The starting design is a 119-residue nanobody modelled against ZNRF1, an E3 ubiquitin ligase, here from a protostome.

Target sequence: MAGVRWRVADRAGSYLCNGLKCPICSKLVLPDDIECHLVMCLTRPRISYNEDVLTEDKGECVICFEDLQQGDTIARLPCLCVYHKPCIDQWFDVNRSCPEHPID

Starting nanobody: QVQLVESGGGLVQAGGTLKLSCAASGSDDPPFSQAWYRQAPGKQRELVASILSGGTTTYADSVKGRFTISKDNAENTLYLRMNSLKPEDTAVYYCKAGAPVHHLLVHYWGQGTQVTVSS

Co-folded model of the target and the binder:
Amino acid sequence: MAGVRWRVADRAGSYLCNGLKCPICSKLVLPDDIECHLVMCLTRPRISYNEDVLTEDKGECVICFEDLQQGDTIARLPCLCVYHKPCIDQWFDVNRSCPEHPID
Amino acid sequence: QVQLVESGGGLVQAGGTLKLSCAASGSDDPPFSQAWYRQAPGKQRELVASILSGGTTTYADSVKGRFTISKDNAENTLYLRMNSLKPEDTAVYYCKAGAPVHHLLVHYWGQGTQVTVSS
Repeated sequence: MAGVRWRVADRAGSYLCNGLKCPICSKLVLPDDIECHLVMCLTRPRISYNEDVLTEDKGECVICFEDLQQGDTIARLPCLCVYHKPCIDQWFDVNRSCPEHPID
Repeated sequence: QVQLVESGGGLVQAGGTLKLSCAASGSDDPPFSQAWYRQAPGKQRELVASILSGGTTTYADSVKGRFTISKDNAENTLYLRMNSLKPEDTAVYYCKAGAPVHHLLVHYWGQGTQVTVSS
């Protein structure tokens, strides 16, 4: 079961924002709905990417704040965003979509 | 909403040491990525050091071997230990964090803390 500690609100504080925070997608979900929501989050396909080696310098990887430099191993997402492969892989451990583009 | 507050800046002689702190509030989870930036008068803000949730660190060439970034997730605090300070290190130092909000990586900045290194 992902994410153990959910802030109950007041616990009330952040929970006034619609319940418990999902550890997968960060949506606030009512306590009665959390198990069903987690199953849906765990089964949602993540977007794929093409792995490549960068052939010229590009700007910043917004995940780690470091430059994308020639020779870096990168991930190229369908939305055309580019990140260091290790950075996007860590992001996809807990997220399902591009850090910069909404999923719905 | 995440809030970042820097502290630990001040005036120090060249060759001295300072330790900056950045306390994060407004979230139960540690940020996904964290960094220190600095901005000297009349210059653009520059990355000094970064640290990812997995512990990987990076440093600007100008500070390698002198500065150490670290974090304490239990206290939700980011640190920058600065040794062998030079007048060129004089700047306002900013804390930056990246955290997921509604499936997006959102960046937050602190207010900054002044570091002045006298010769």

Residues are numbered sequentially along each chain, without an antibody numbering scheme. Every structure and every effect on binding here is computed from how a model judges the interface, and none is measured.

The nanobody sits over the target's V62 to E66 stretch and the helix carrying Q90 and W91. From CDR1, F32 lies against target I63, Q90 and W91, while S33 hydrogen-bonds to the I63 backbone. CDR2 meets target C64 and E66. From CDR3, K96 touches target F65, P100 touches W91, and residues 103 to 107 reach C25, V62 and the P99 to P102 loop. Each candidate adds binder substitutions to the current lead, initially this design.

Q: Does D28G+S33N+S50F affect how the nanobody binds?

A: It seems to: predicted binding weakens sharply, with no reliable pose. Binder D28 has no steady contact, but S33 and S50 hydrogen-bond to the backbone of target I63 and C64. Larger side chains may not fit so near the backbone, though no single substitution is isolated.

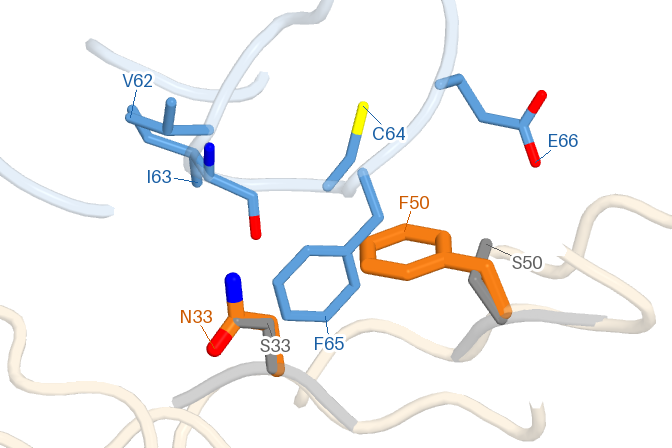
S50F and S33N overlaid on the earlier pose near target I63 to E66, with old side chains gray, new ones orange and target residues blue. Only one of the repeated predictions is pictured each time, with dashes for its possible hydrogen bonds; only those that persist from model to model count as bonds in the text.

Q: Is there any binding penalty from P100I?

A: None; the prediction is a bonus. Proline and isoleucine in this CDR3 position both rest on target W91, so the contacts alone do not explain the gain. Isoleucine may cover the indole better or free the loop's backbone. This candidate becomes the current lead.

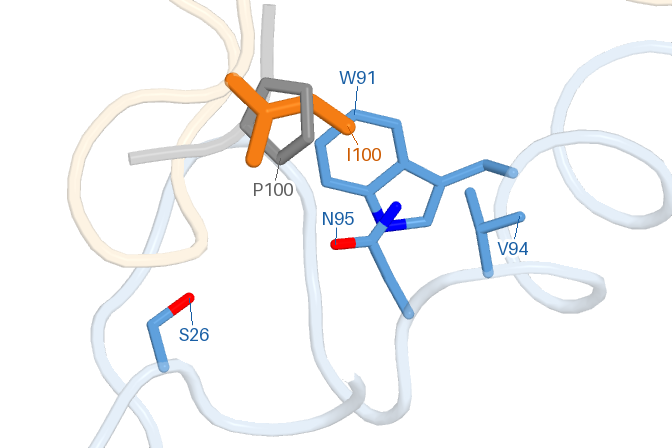
P100I beside target W91, V94 and N95.

Q: If the binder carried G54K+L104Y+L105F, would binding get stronger?

A: No, it is predicted to weaken greatly. Binder K54 gains a salt bridge to target D93, but Y104 trades target E100 and H101 for P102. Binder F105 keeps W91 and P99 while losing V62, I63 and the backbone hydrogen bond to P99. The rings plausibly lift CDR3 out of its seat.

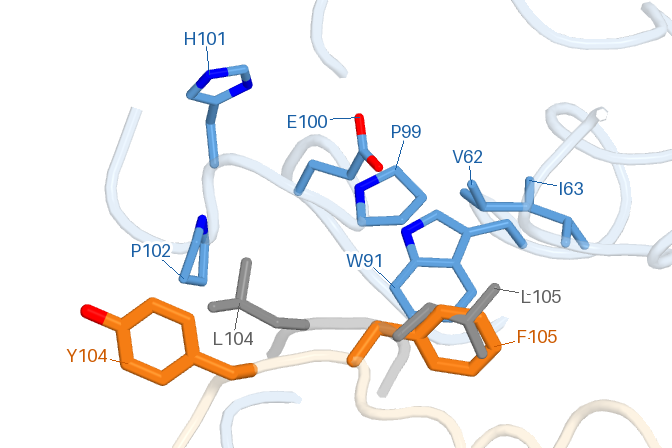
L105F and L104Y near target V62, I63, W91 and P99 to P102.

Q: What is F32Y+L52I+H103F likely to do to binding?

A: Likely diminish it, by the model's account. Binder Y32 hydrogen-bonds to the target's W91 backbone but gives up I63, Q90 and V94, and I52 retains only C64. Binder F103 exchanges a hydrogen bond to the target's C25 backbone for contact with P23, I24 and S26. New hydrogen bonds elsewhere apparently cannot repay these losses.

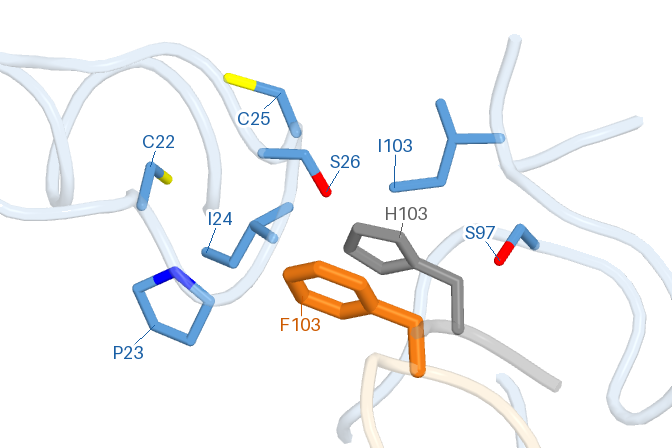
H103F beside the target's C22 to S26 stretch.

Q: In which direction does L52W+T56Y+L104R push binding?

A: Steeply downward in the prediction, and no pose is dependable. In the current lead, binder L52 nestles against target I63, C64 and Q90, T56 hydrogen-bonds to Q90, and L104 lies along E100 and H101. All the replacements are larger, so crowding is a reasonable guess.

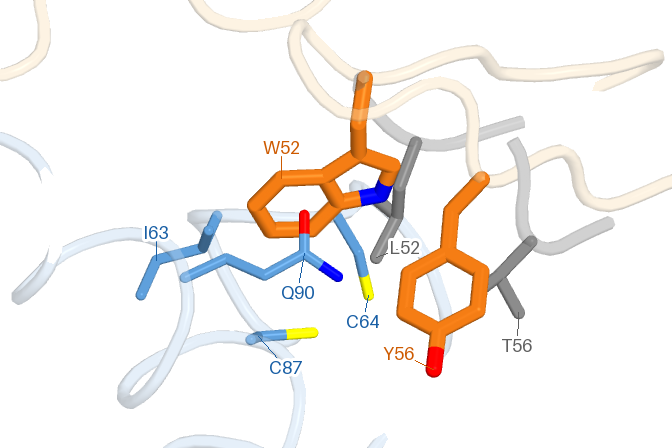
L52W and T56Y near target I63, C64, C87 and Q90.

Q: Were the binder to carry F32L, how would it fare against the current lead?

A: Likely far worse, as the model cannot settle on a pose. Binder F32 spans target I63, Q90, W91 and V94. Leucine is also hydrophobic, so this lone substitution suggests that the site needs the ring's size and flat shape.

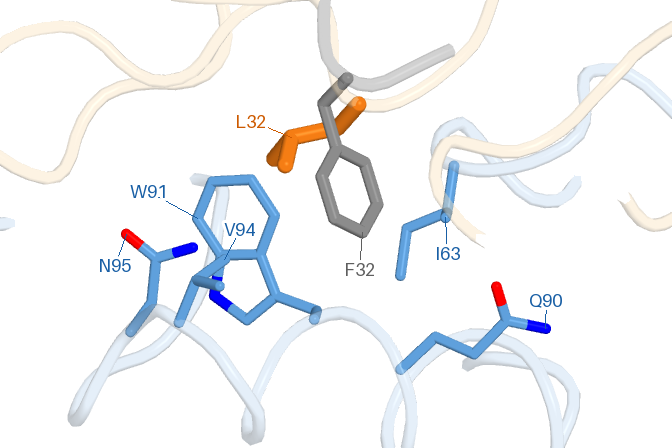
F32L overlaid on the earlier pose near target I63, Q90, W91 and V94.

Q: Does F32L+I100L+L104V make a difference to binding?

A: It seems to: modelled binding falls heavily, without a trustworthy pose. Binder I100 touches target W91 and L104 touches E100 and H101, but F32L alone has this effect. We learn only that the other substitutions do not rescue it.

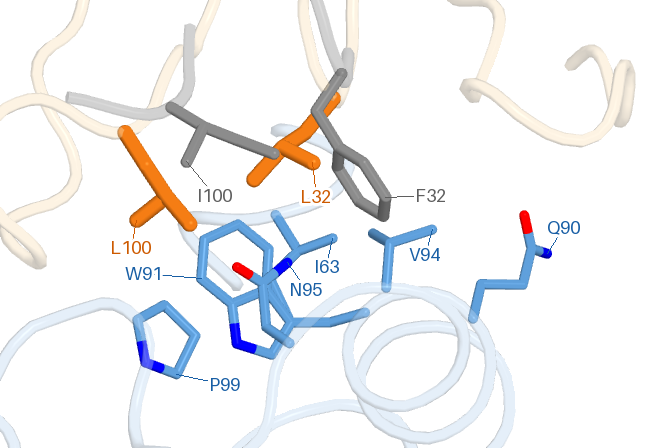
F32L and I100L overlaid on the earlier pose near target I63, W91 and V94.

Q: Does L104F carry a binding penalty?

A: Yes, a penalty is predicted. Binder F104 keeps target E100 and swaps H101 for P102, while its neighbor H103 loses the hydrogen bond to the target's C25 backbone. The ring probably shifts this part of CDR3.

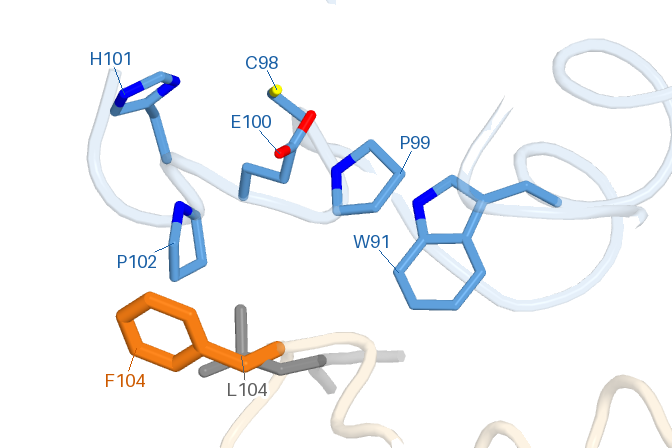
L104F beside target E100, H101 and P102.

Q: With F32Y+T58D+H103K, would binding strengthen?

A: No, it is expected to weaken substantially. Binder Y32 again narrows its contact to target W91. Binder D58 replaces a hydrogen bond to target E66 with a nearby like charge, which should repel. Binder K103 leaves target C25 for a salt bridge with D104, and CDR2 loses touch with Q90. The blame cannot be divided.

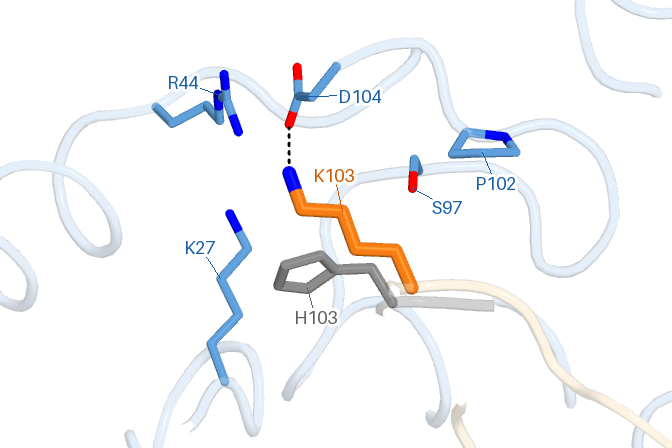
H103K near target K27, P102 and D104, with the old binder overlaid on the new pose.

Q: What should S50M+T56V+L105Y do to binding?

A: Diminish it severely, according to the model, which finds no convincing pose. Binder S50 only grazes target C64 to E66, T56 bonds to Q90, and L105 fits among V62, I63, W91 and P99. Valine cannot make threonine's side-chain hydrogen bond, and methionine or tyrosine may be too bulky.

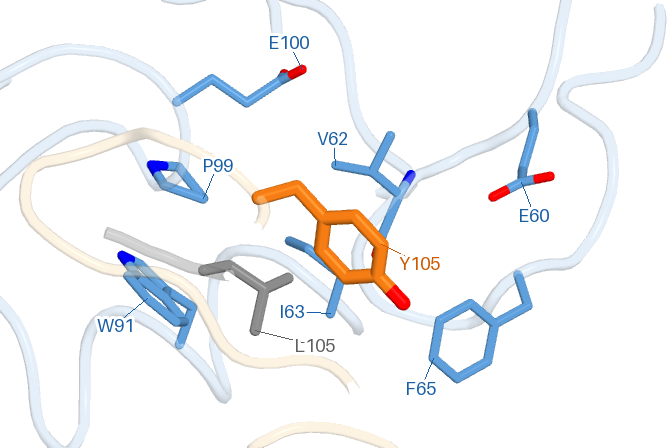
L105Y overlaid on the earlier pose near target V62, I63, W91 and P99.

Q: Which way does F32L+G54L+K96W move binding?

A: Far downward, as computed, with the pose left uncertain. Tryptophan cannot keep binder K96's salt bridge to target E60, and leucine adds bulk where G54 skims target Q90. Yet F32L is enough to explain the result, so neither can be judged.

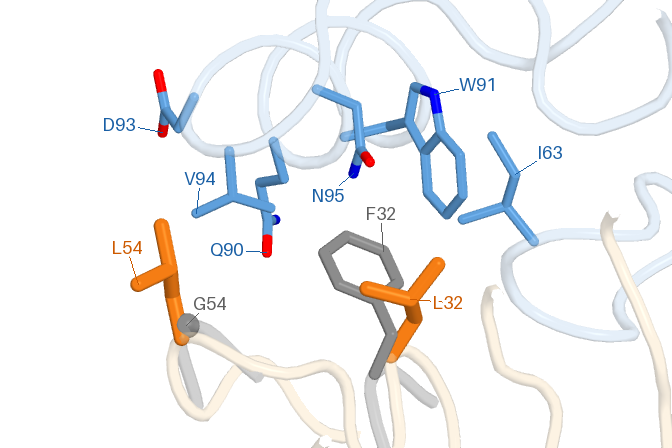
F32L and G54L overlaid on the earlier pose near target I63, Q90, W91 and D93.

Q: How would S50N+K96R+L105I compare with the current lead?

A: It is predicted to bind better. Binder N50 makes a hydrogen bond to target E66 that serine lacks, and R96 preserves the E60 salt bridge and F65 contact. Binder I105 loses target I63 but keeps V62, W91 and P99, including the backbone hydrogen bond. These conservative substitutions share the credit, and the candidate becomes the current lead.

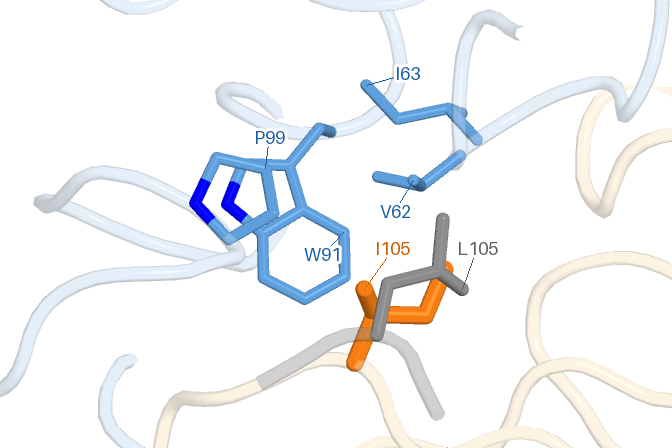
L105I among target V62, I63, W91 and P99.

Q: Does S33F affect binding?

A: It seems to: predicted binding drops drastically, and no pose holds up. Binder S33 hydrogen-bonds to the target's I63 backbone and touches F65. Phenylalanine has no hydroxyl and probably no room.

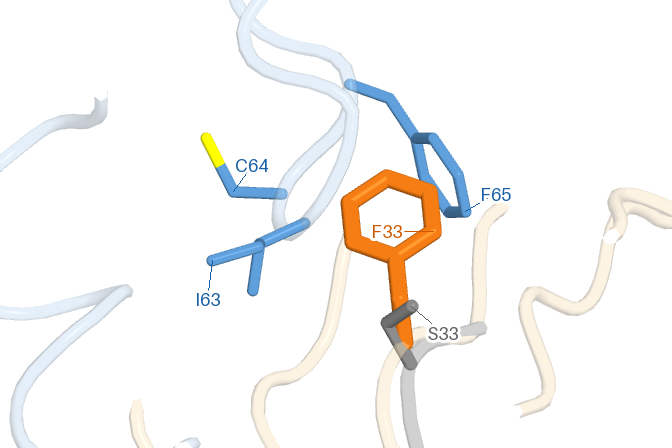
S33F overlaid on the earlier pose beside target I63, C64 and F65.

Q: Any binding cost from D29S+Q34M+A35G?

A: Yes, a large predicted cost. Binder D29 brushes target K21, Q34 brushes F65 and A35 rests on F65, while none of the replacements holds a steady contact. Binder R96 also loses its salt bridge to target E60, and S33 loses F65, suggesting a wider shift of the interface.

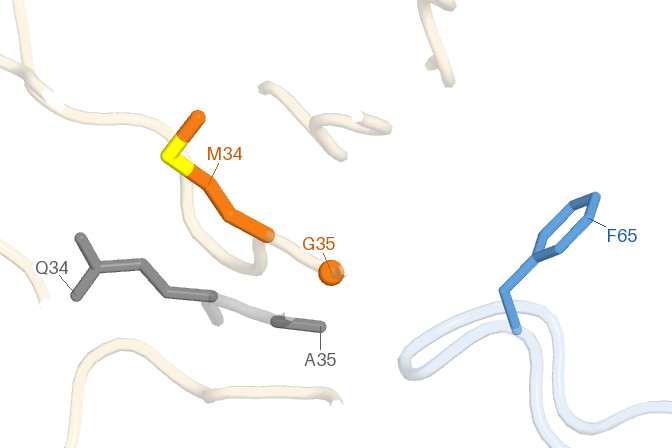
A35G and Q34M near target F65.

Q: If the binder carried R96S, would it hold the target more tightly?

A: No, predicted binding weakens greatly, leaving no credible pose. Binder R96 pairs with target E60 and lies against F65, as lysine does before it. Serine is short and neutral, so it presumably does neither job.

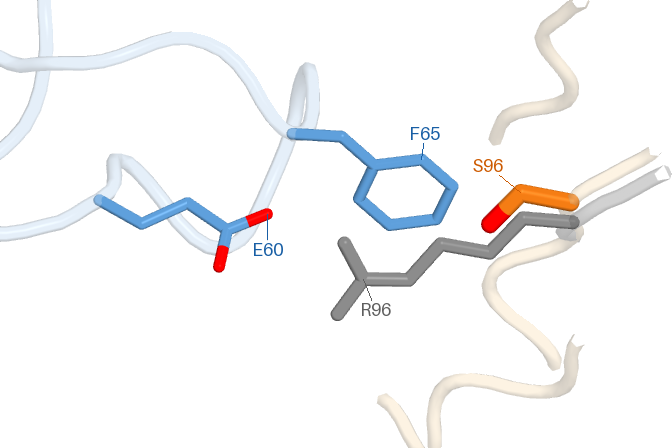
R96S near target E60 and F65.

Q: What is A35G alone likely to do?

A: Likely nothing; modelled binding stays about level. Without the methyl group, binder position 35 nearly loses target F65, but framework Y37 gains contact with it and may compensate. The current lead stands.

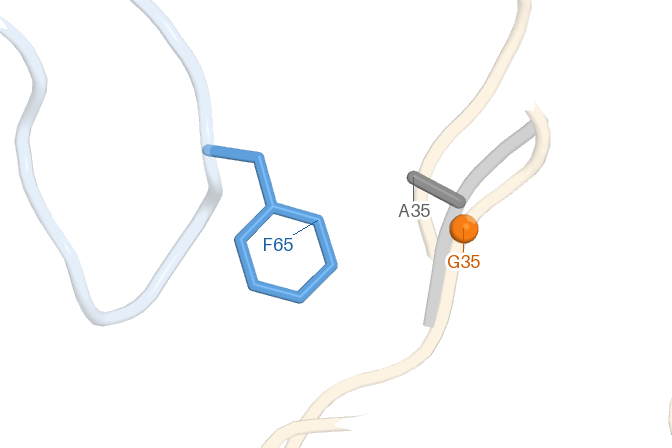
A35G beside target F65.

Q: In which direction does L52F+T56A+A97G push binding?

A: Sharply downward in the model, with no well-defined pose. A ring may crowd binder L52's site by target I63, C64 and Q90, and alanine cannot keep T56's hydrogen bond to Q90. Binder A97 only skims target F65, though glycine could loosen CDR3.

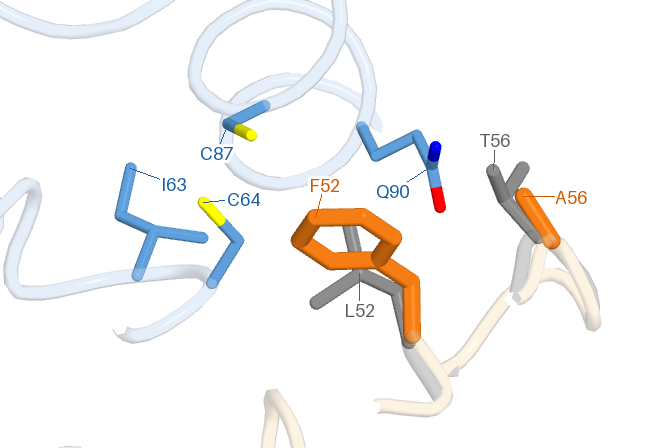
L52F and T56A overlaid on the earlier pose near target I63, C64 and Q90.

Q: Were the binder to carry D29S+A35G+T58G, how would it fare?

A: Likely better than the current lead, in the prediction, and it takes over that role. Binder S29 stays marginal at target K21, Y37 again picks up F65, and G58 gives up a hydrogen bond to E66. The contacts do not explain the gain. A35G is neutral alone, which points toward the other substitutions or the combination. The result also makes Q34M the main suspect in D29S+Q34M+A35G.

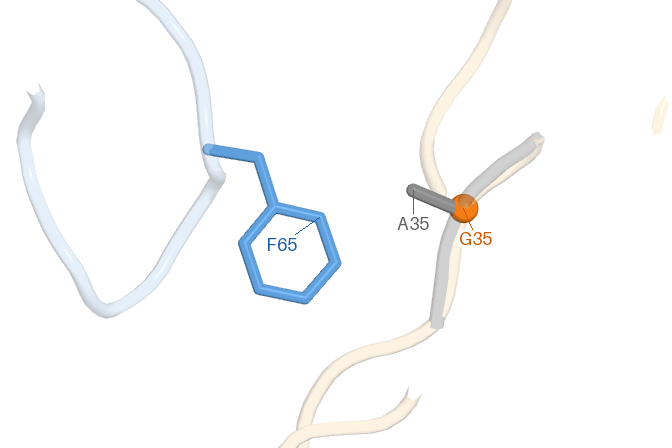
A35G beside target F65, with the old binder overlaid on the new pose.

That candidate is the best overall, carrying D29S+A35G+S50N+T58G+K96R+P100I+L105I. It is predicted to bind far better than the starting design, with moderate confidence in its interface.

Final nanobody: QVQLVESGGGLVQAGGTLKLSCAASGSDSPPFSQGWYRQAPGKQRELVANILSGGTTGYADSVKGRFTISKDNAENTLYLRMNSLKPEDTAVYYCRAGAIVHHLIVHYWGQGTQVTVSS

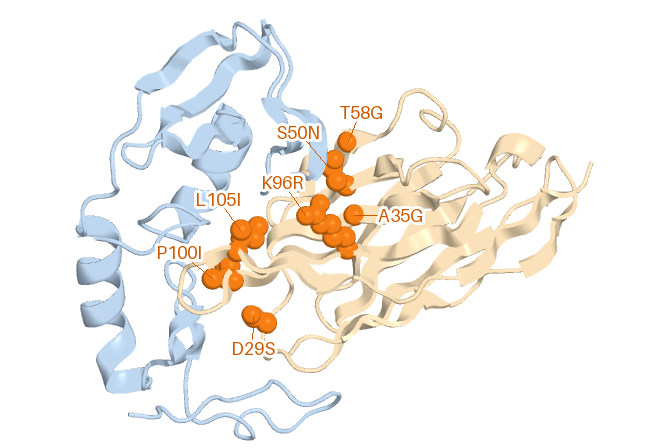
The final complex, with the target pale blue, the binder pale orange and side chains that differ from the start as orange spheres.

For this target, the predictions favor phenylalanine at binder position 32 across target I63, Q90, W91 and V94, a small serine at 33 against the I63 backbone, and a long positive side chain at 96 joining E60 and F65. Each is supported by a lone substitution. They also favor branched aliphatic residues in CDR3: isoleucine at 100 on target W91, leucine at 104 along E100 to P102, and isoleucine or leucine at 105 by V62, W91 and P99.

With less direct evidence, they favor binder N50 bonding to target C64 and E66, and L52 and T56 meeting Q90. Binder H107, never varied, bonds to the target's V62 backbone, while positions 35 and 58 can be glycine.

The predictions discourage shrinking binder positions 32 or 96 and placing rings at 33 or 104. Rings at 50, 52 or 105, tyrosine at 32 and an acid facing target E66 are also suspect, though seen only in combinations. A new salt bridge or hydrogen bond is not expected to help if the existing close fit is lost.